User: The target is a DsrE family protein.

Target sequence: MHLVLCLLSGPRSEGAHTVKALATAALEGGHRVSVFLAGDGTGHGETLAPLRQAGARVVGCSADAAVRGWDRPGMPGRGSFVDLGEMAADADHLLVF

Starting antibody Fv: VH: EVQLQQSGPELVKPGASVKMSCKASGYTGHINLSHWVKQKPGQGLEWIGYIGTKNGNTKYNEKFKGKATLTSDKSSSTAYMELSSLTSEDSAVYYCARGFLLEYWGQGTLVTVSA VL: DIVMTQSPATLSVTPGDRVSLSCRASQSVTHDVHWYRQKSHESPRLLIKYHNDLESGIPSRFSGSGSGSDFTLSINSVEPEDVGVYYCQNSNTKVYTFGSGTKLEIK

The two are predicted to dock like this:
Amino acid sequence: MHLVLCLLSGPRSEGAHTVKALATAALEGGHRVSVFLAGDGTGHGETLAPLRQAGARVVGCSADAAVRGWDRPGMPGRGSFVDLGEMAADADHLLVF
Amino acid sequence: EVQLQQSGPELVKPGASVKMSCKASGYTGHINLSHWVKQKPGQGLEWIGYIGTKNGNTKYNEKFKGKATLTSDKSSSTAYMELSSLTSEDSAVYYCARGFLLEYWGQGTLVTVSA
Amino acid sequence: DIVMTQSPATLSVTPGDRVSLSCRASQSVTHDVHWYRQKSHESPRLLIKYHNDLESGIPSRFSGSGSGSDFTLSINSVEPEDVGVYYCQNSNTKVYTFGSGTKLEIK
Repeated sequence: MHLVLCLLSGPRSEGAHTVKALATAALEGGHRVSVFLAGDGTGHGETLAPLRQAGARVVGCSADAAVRGWDRPGMPGRGSFVDLGEMAADADHLLVF
Repeated sequence: EVQLQQSGPELVKPGASVKMSCKASGYTGHINLSHWVKQKPGQGLEWIGYIGTKNGNTKYNEKFKGKATLTSDKSSSTAYMELSSLTSEDSAVYYCARGFLLEYWGQGTLVTVSA
Repeated sequence: DIVMTQSPATLSVTPGDRVSLSCRASQSVTHDVHWYRQKSHESPRLLIKYHNDLESGIPSRFSGSGSGSDFTLSINSVEPEDVGVYYCQNSNTKVYTFGSGTKLEIK
């Protein structure tokens, strides 16, 4: 199973906590997890490090990050909504937070 | 820092079984699938399977079903692999690795099957 | 099972050379290709995950590219410490499959 989680809310949001919990459970079940960061979600960095270290694919929208002035060390792979489209085409489930 | 310590080398006879261990230490708050990988001398890597260290769920490469049995002890953060009905084809280094993508590796356990 | 074909089998280079290692999957694996290096007498070490995501602590001279079935690991200026066997691996299917490896050595 491939679970795709689109995170639009910032690091302190209830949505961010939900994404971490769902991703952790799915990875422990041996399922592929992709997280796409858009909007305020591109403010994540170290808060998603555990998921990335646990094997989730994490990709951020570079344009959304640039508009917000966010360019920080350790930001997960830079991408665009083209990457989200590719993830969605391969996903068994796509959830937005 | 995650560290994986594997049990020592084994010299065994054909037809016997061997059970090896892999103990994790350090920060382990991430997802912990425990994988096993075979490497014959001078050859490449072959994935055997994994066990979920929290839930005990297993997944095997079909080639190793009936050959390898994966178990774990949640309280000690230790994963085990037992190889049965050993032949010379089973002589290899066996690695454990942790994470969804084999992020952390043990030092390997050498198994030698010799008459 | 998906077969991961690596080429070349051996690559002999001079320090400072730019090199590219090829990995081809027998069917599409989207972006689920990962690269490892194994130095002599050592365990493998993860270098790049999800085709282009550099693992923490890996030098920036390493990079990855590709999608679908064709993937490349590049080293823009080889250093002597880069000697070893490089494996690609897919995680898109039921079985994690490694390629046969490319041995990188210094002339």

Advisor: All structures and binding effects here are computed predictions, not experimental measurements.

User: With each chain numbered sequentially, H: and L: marking the heavy and light chains, and target residues unprefixed, what does H:I31N + L:Y50N do in round 1?

Advisor: The modelled interaction gets much weaker. H:I31 has no steady contact, but L:Y50 hydrogen-bonds to the G55 backbone and lies against G55, A56 and R57. The variant cannot be placed reliably. Losing the ring is a plausible cause, though the mutations are not separated.

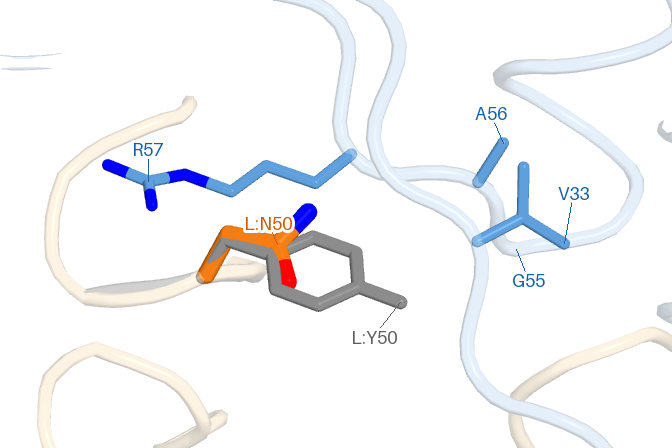
L:Y50N overlaid on the earlier pose near G55, A56 and R57, with the old side chain gray, the new one orange and the target blue. These views use one predicted model apiece and draw its polar contacts as dashes; the text goes by what most predictions agree on, which may be fewer bonds.

User: What about H:L33Y + L:S56V in round 2?

Advisor: This is expected to be a stronger binder, and it becomes the working design. H:L33 only grazes L27, E28 and G30, whereas tyrosine hydrogen-bonds to their backbones. L:V56 brushes R52, where serine has no steady contact, and H:F100 loses its packing against R32. The new hydrogen bonds may explain the gain, but neither mutation is tested alone.

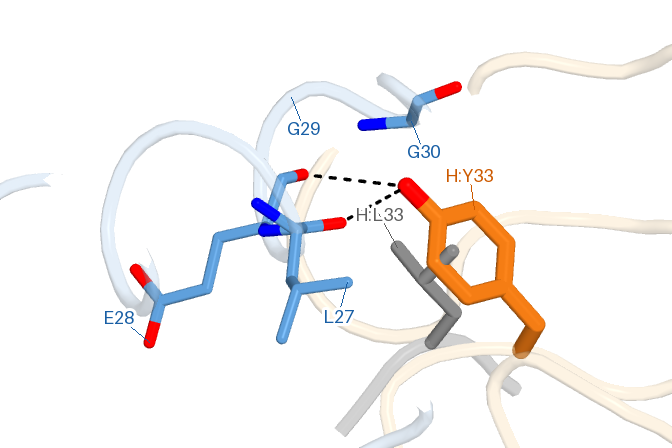
H:L33Y beside target residues L27 to G30.

User: How does H:E103Y + L:Y50H fare in round 3?

Advisor: Predicted binding is about the same, so the working design stays. H:Y103 turns glutamate's glancing contact into packing and hydrogen bonds to the R52, Q53 and G55 backbones. L:H50 keeps the G55 bond and R57 contact but loses A56, while L:K49 and L:L54 lose their bonds to R52. Gains and losses may cancel.

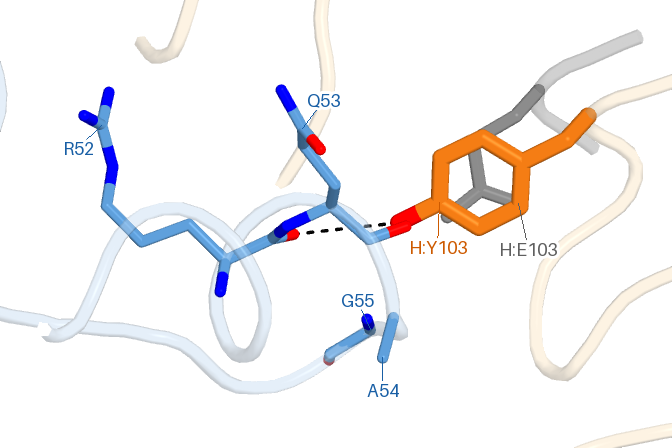
H:E103Y beside target residues R52 to G55.

User: And L:Y50E in round 4?

Advisor: A much weaker binder is expected. No dependable binding position emerges, even with positively charged R57 as a possible partner. This suggests that a negative charge cannot replace the ring resting against A56 and R57.

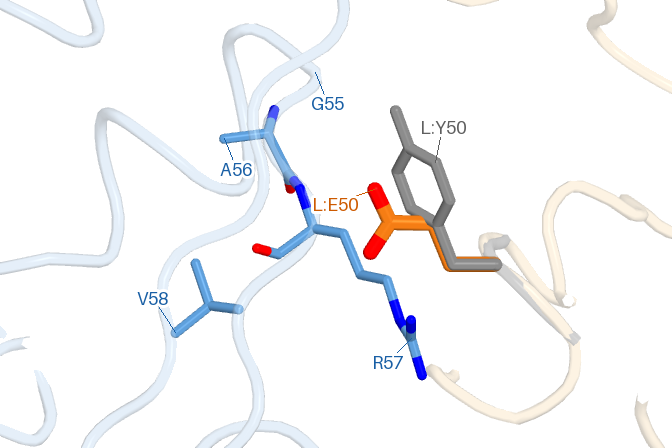
L:Y50E overlaid on the earlier pose near target residues G55 to V58.

User: Round 5 is L:D53N + L:S91G. What happens?

Advisor: The modelled interaction gets weaker. Neutral asparagine replaces the salt bridge to R52 with faint contacts, and L:L54 loses its backbone bond to that arginine. Glycine gives up serine's slight contact with R32. New packing elsewhere against Q53, D90 and R32 does not compensate. The lost charge pair is the likelier cause.

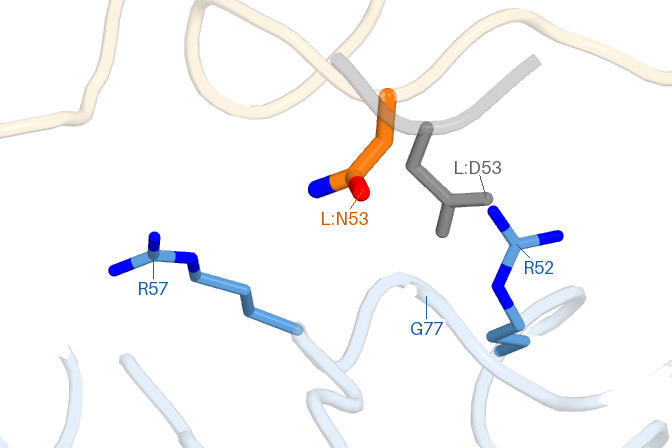
L:D53N with target R52, R57 and G77.

User: What comes of L:H31Y + L:D32W in round 6?

Advisor: The modelled interaction holds roughly steady, and the pair is not kept. L:Y31 trades histidine's hydrogen bonds with R57 and E86 for bonds with target H2 and S34. L:W32 gives up the R32 salt bridge but lies against H2 and R32 and hydrogen-bonds to D90. The larger rings seem to exchange one workable arrangement for another.

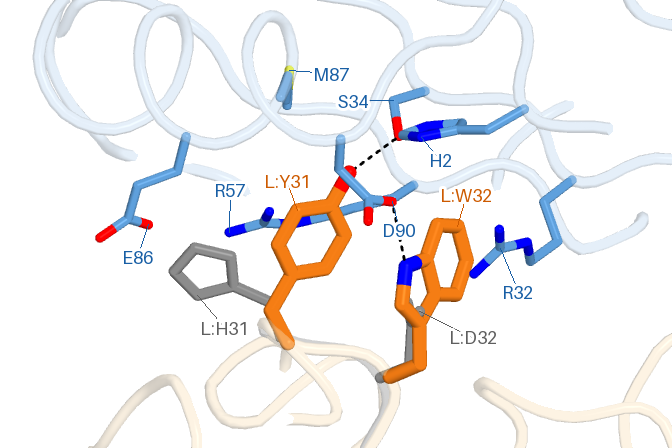
L:H31Y + L:D32W among target H2, R32, S34, R57, E86 and D90.

User: And round 7, L:Y50H + L:N92E?

Advisor: This variant is expected to be a much weaker binder. Beforehand, L:Y50 holds the G55 to R57 stretch and L:N92 skims R32; afterwards, the placement is uncertain. Since L:Y50H is tolerated in round 3, either the glutamate is harmful or H:E103Y offsets a cost of histidine there.

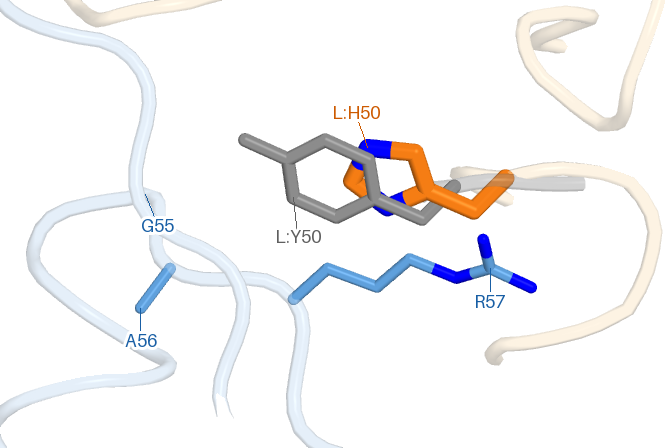
L:Y50H with target G55, A56 and R57.

User: What does H:F100R do in round 8?

Advisor: It weakens the modelled interaction. Phenylalanine nestles against target L27, G30, H31 and G55, and the arginine variant has no trustworthy pose. A flat, nonpolar ring probably suits this surface, where glycines leave backbone exposed, better than a flexible, charged chain.

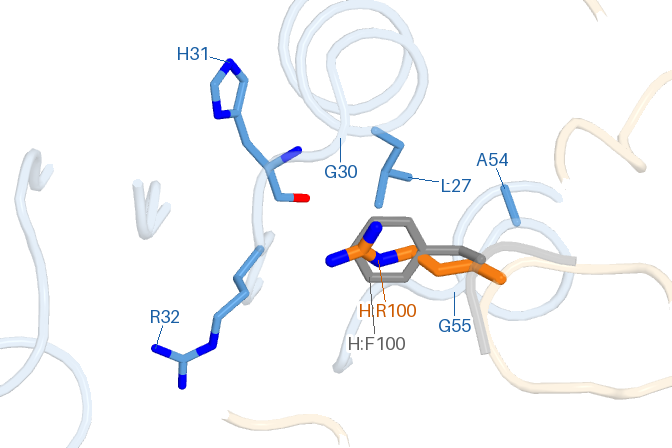
H:F100R with target L27, G30, H31 and G55.

User: And H:F100T in round 9?

Advisor: The modelled interaction gets far weaker, again without a reliable placement. Short, branched threonine probably cannot span the patch that phenylalanine covers between L27 and G55.

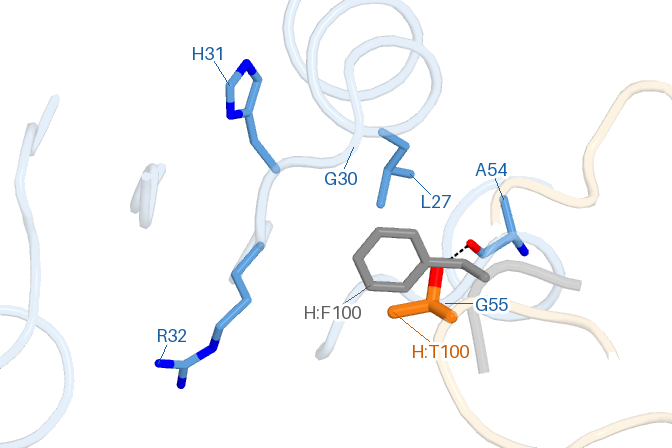
H:F100T with target L27, G30, H31 and G55.

User: How about L:K49H in round 10?

Advisor: It is expected to be a weaker binder. This framework lysine hydrogen-bonds to the R52 backbone despite their like charges. Histidine also bonds to R52 and rests against it, and L:T30 gains a bond to R32. These contacts do not explain the decline.

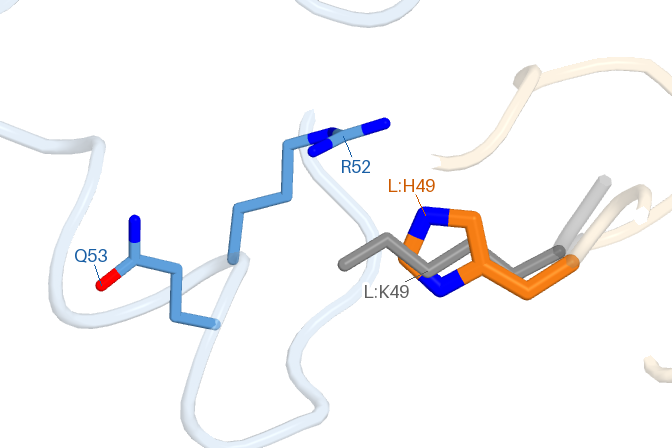
L:K49H with target R52 and Q53.

User: Round 11 brings H:F100L + L:D53E. What is the result?

Advisor: The modelled interaction becomes much weaker, and the new contacts cannot be assigned. Both mutations preserve chemical character but alter shape: leucine lacks the flat face that meets L27 and G30, and glutamate lengthens the side chain paired with R52. Either or both could be responsible.

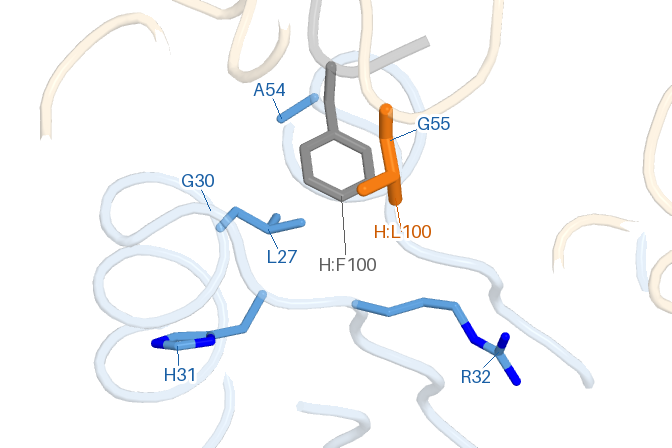
H:F100L with target L27, G30, H31 and G55.

User: What about H:Y33H in round 12?

Advisor: The modelled interaction gets stronger, and the mutation joins the working design. Histidine keeps the hydrogen bond to the E28 backbone and drops those to L27 and G30, while L:T30 gains packing against D90. The smaller ring may fit this helix end more comfortably, though the contacts alone do not explain the gain.

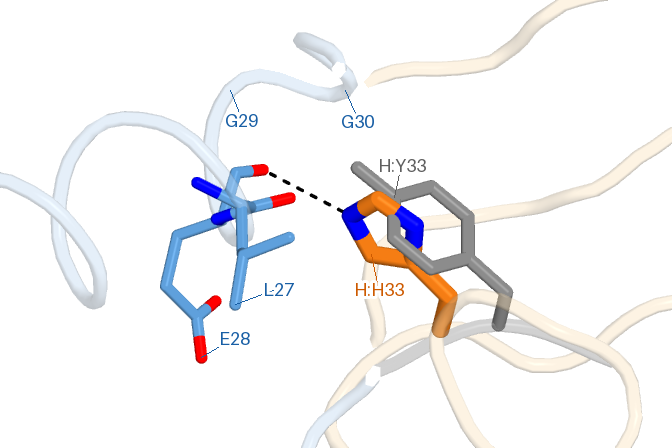
H:Y33H beside target residues L27 to G30.

User: And L:Y50K + L:N92Y in round 13?

Advisor: A far weaker binder is expected, with no settled pose. Lysine removes the ring covering G55, A56 and R57 and may be repelled by that arginine. L:N92 only grazes R32 and D90, but a bulky tyrosine there could also contribute.

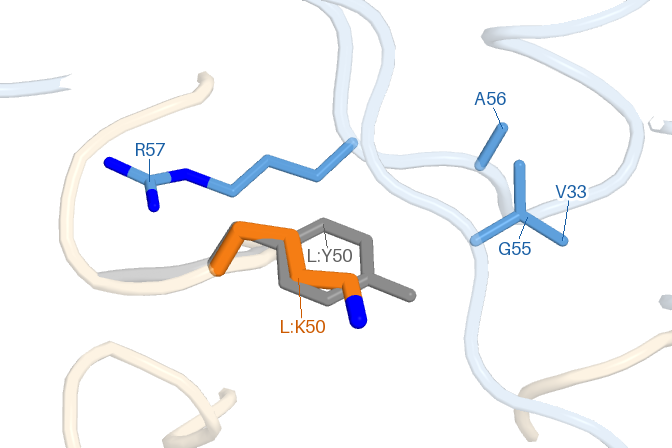
L:Y50K overlaid on the earlier pose near target G55, A56 and R57.

User: How does H:L101D + L:Y50F do in round 14?

Advisor: The modelled interaction weakens. Phenylalanine still lies against A56 and R57 but lacks the hydroxyl to bond with G55. H:D101 replaces a faint G55 contact with a salt bridge to R32, while L:D32 loses its own bridge to R32 and H:H33 loses its E28 bond. The new bridge thus appears merely to replace an existing one.

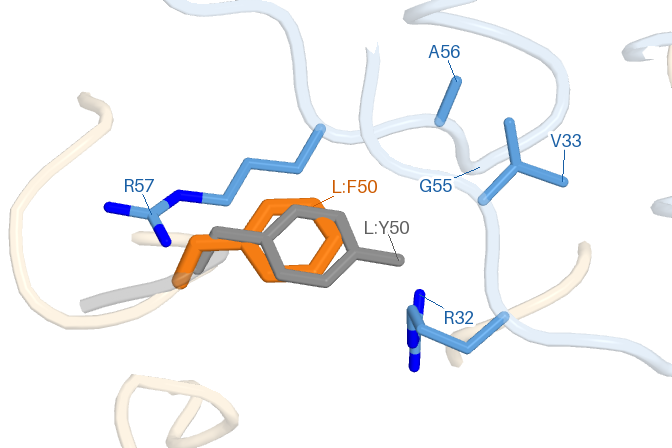
L:Y50F with target R32, G55, A56 and R57.

User: What happens with H:H33K + L:D53M in round 15?

Advisor: This is expected to be a much weaker binder, and its position on the target is unresolved. Methionine cannot form the R52 salt bridge, and lysine may not reproduce histidine's bond to the E28 backbone. Their separate costs are unknown.

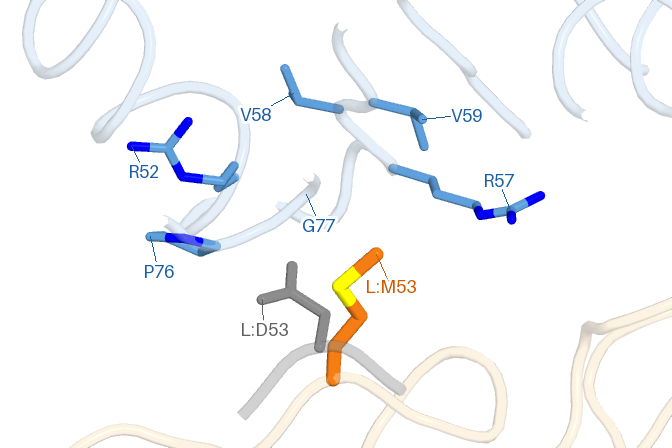
L:D53M with target R52, R57, P76 and G77.

User: And H:H30I + H:N55S in round 16?

Advisor: A stronger binder is expected, and both mutations enter the working design. H:H30 only brushes E28, Q53 and A54, whereas isoleucine settles against T24 and A54. H:S55, like asparagine, hardly reaches E28. Meanwhile the H:N32 backbone gains a hydrogen bond to E28, and H:H33 gains packing there. Nonpolar contact may seat the loop better, though serine could contribute.

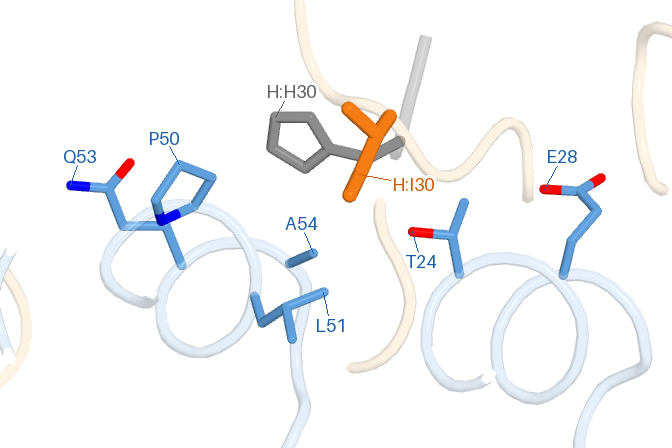
H:H30I with target T24, E28, Q53 and A54.

User: Which design comes out best overall?

Advisor: The one carrying H:H30I + H:L33H + H:N55S + L:S56V. It is expected to be a much stronger binder than the start, with moderate confidence in its predicted interface.

Its sequence: VH: EVQLQQSGPELVKPGASVKMSCKASGYTGIINHSHWVKQKPGQGLEWIGYIGTKSGNTKYNEKFKGKATLTSDKSSSTAYMELSSLTSEDSAVYYCARGFLLEYWGQGTLVTVSA VL: DIVMTQSPATLSVTPGDRVSLSCRASQSVTHDVHWYRQKSHESPRLLIKYHNDLEVGIPSRFSGSGSGSDFTLSINSVEPEDVGVYYCQNSNTKVYTFGSGTKLEIK

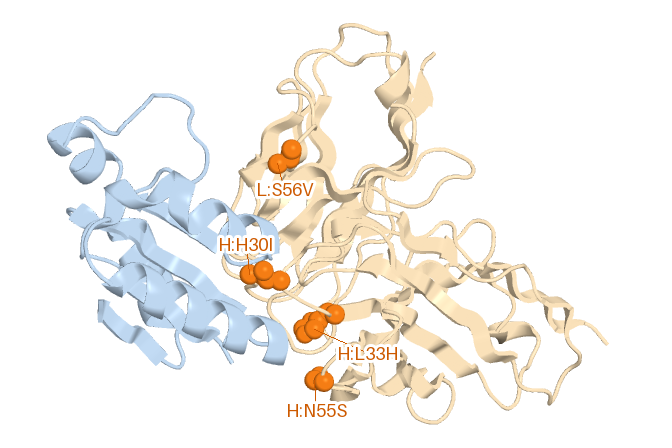
The final complex, with the target pale blue, the binder pale orange and side chains that differ from the start as orange spheres.

User: What does this target want from a binder?

Advisor: The predictions favor aromatic rings against its glycine-containing loops: phenylalanine at H:100 over L27, G30, H31 and G55, and tyrosine at L:50 along G55 to R57, bonding to the G55 backbone. In the first heavy-chain loop, they favor histidine at H:33 for the E28 backbone and nonpolar isoleucine at H:30 for T24 and A54, the latter tested only alongside H:N55S.

Around the target's arginines, they favor L:D53 and L:K49 at R52, L:D32 at R32 and L:H31 at R57, although L:H31Y + L:D32W is tolerated. They disfavor non-aromatic replacements at H:100 or L:50, and every variant altering L:D53 is predicted to bind more weakly, though each carries a second mutation. Extra hydrogen bonds or salt bridges bring no dependable predicted gain when existing ones are lost in exchange.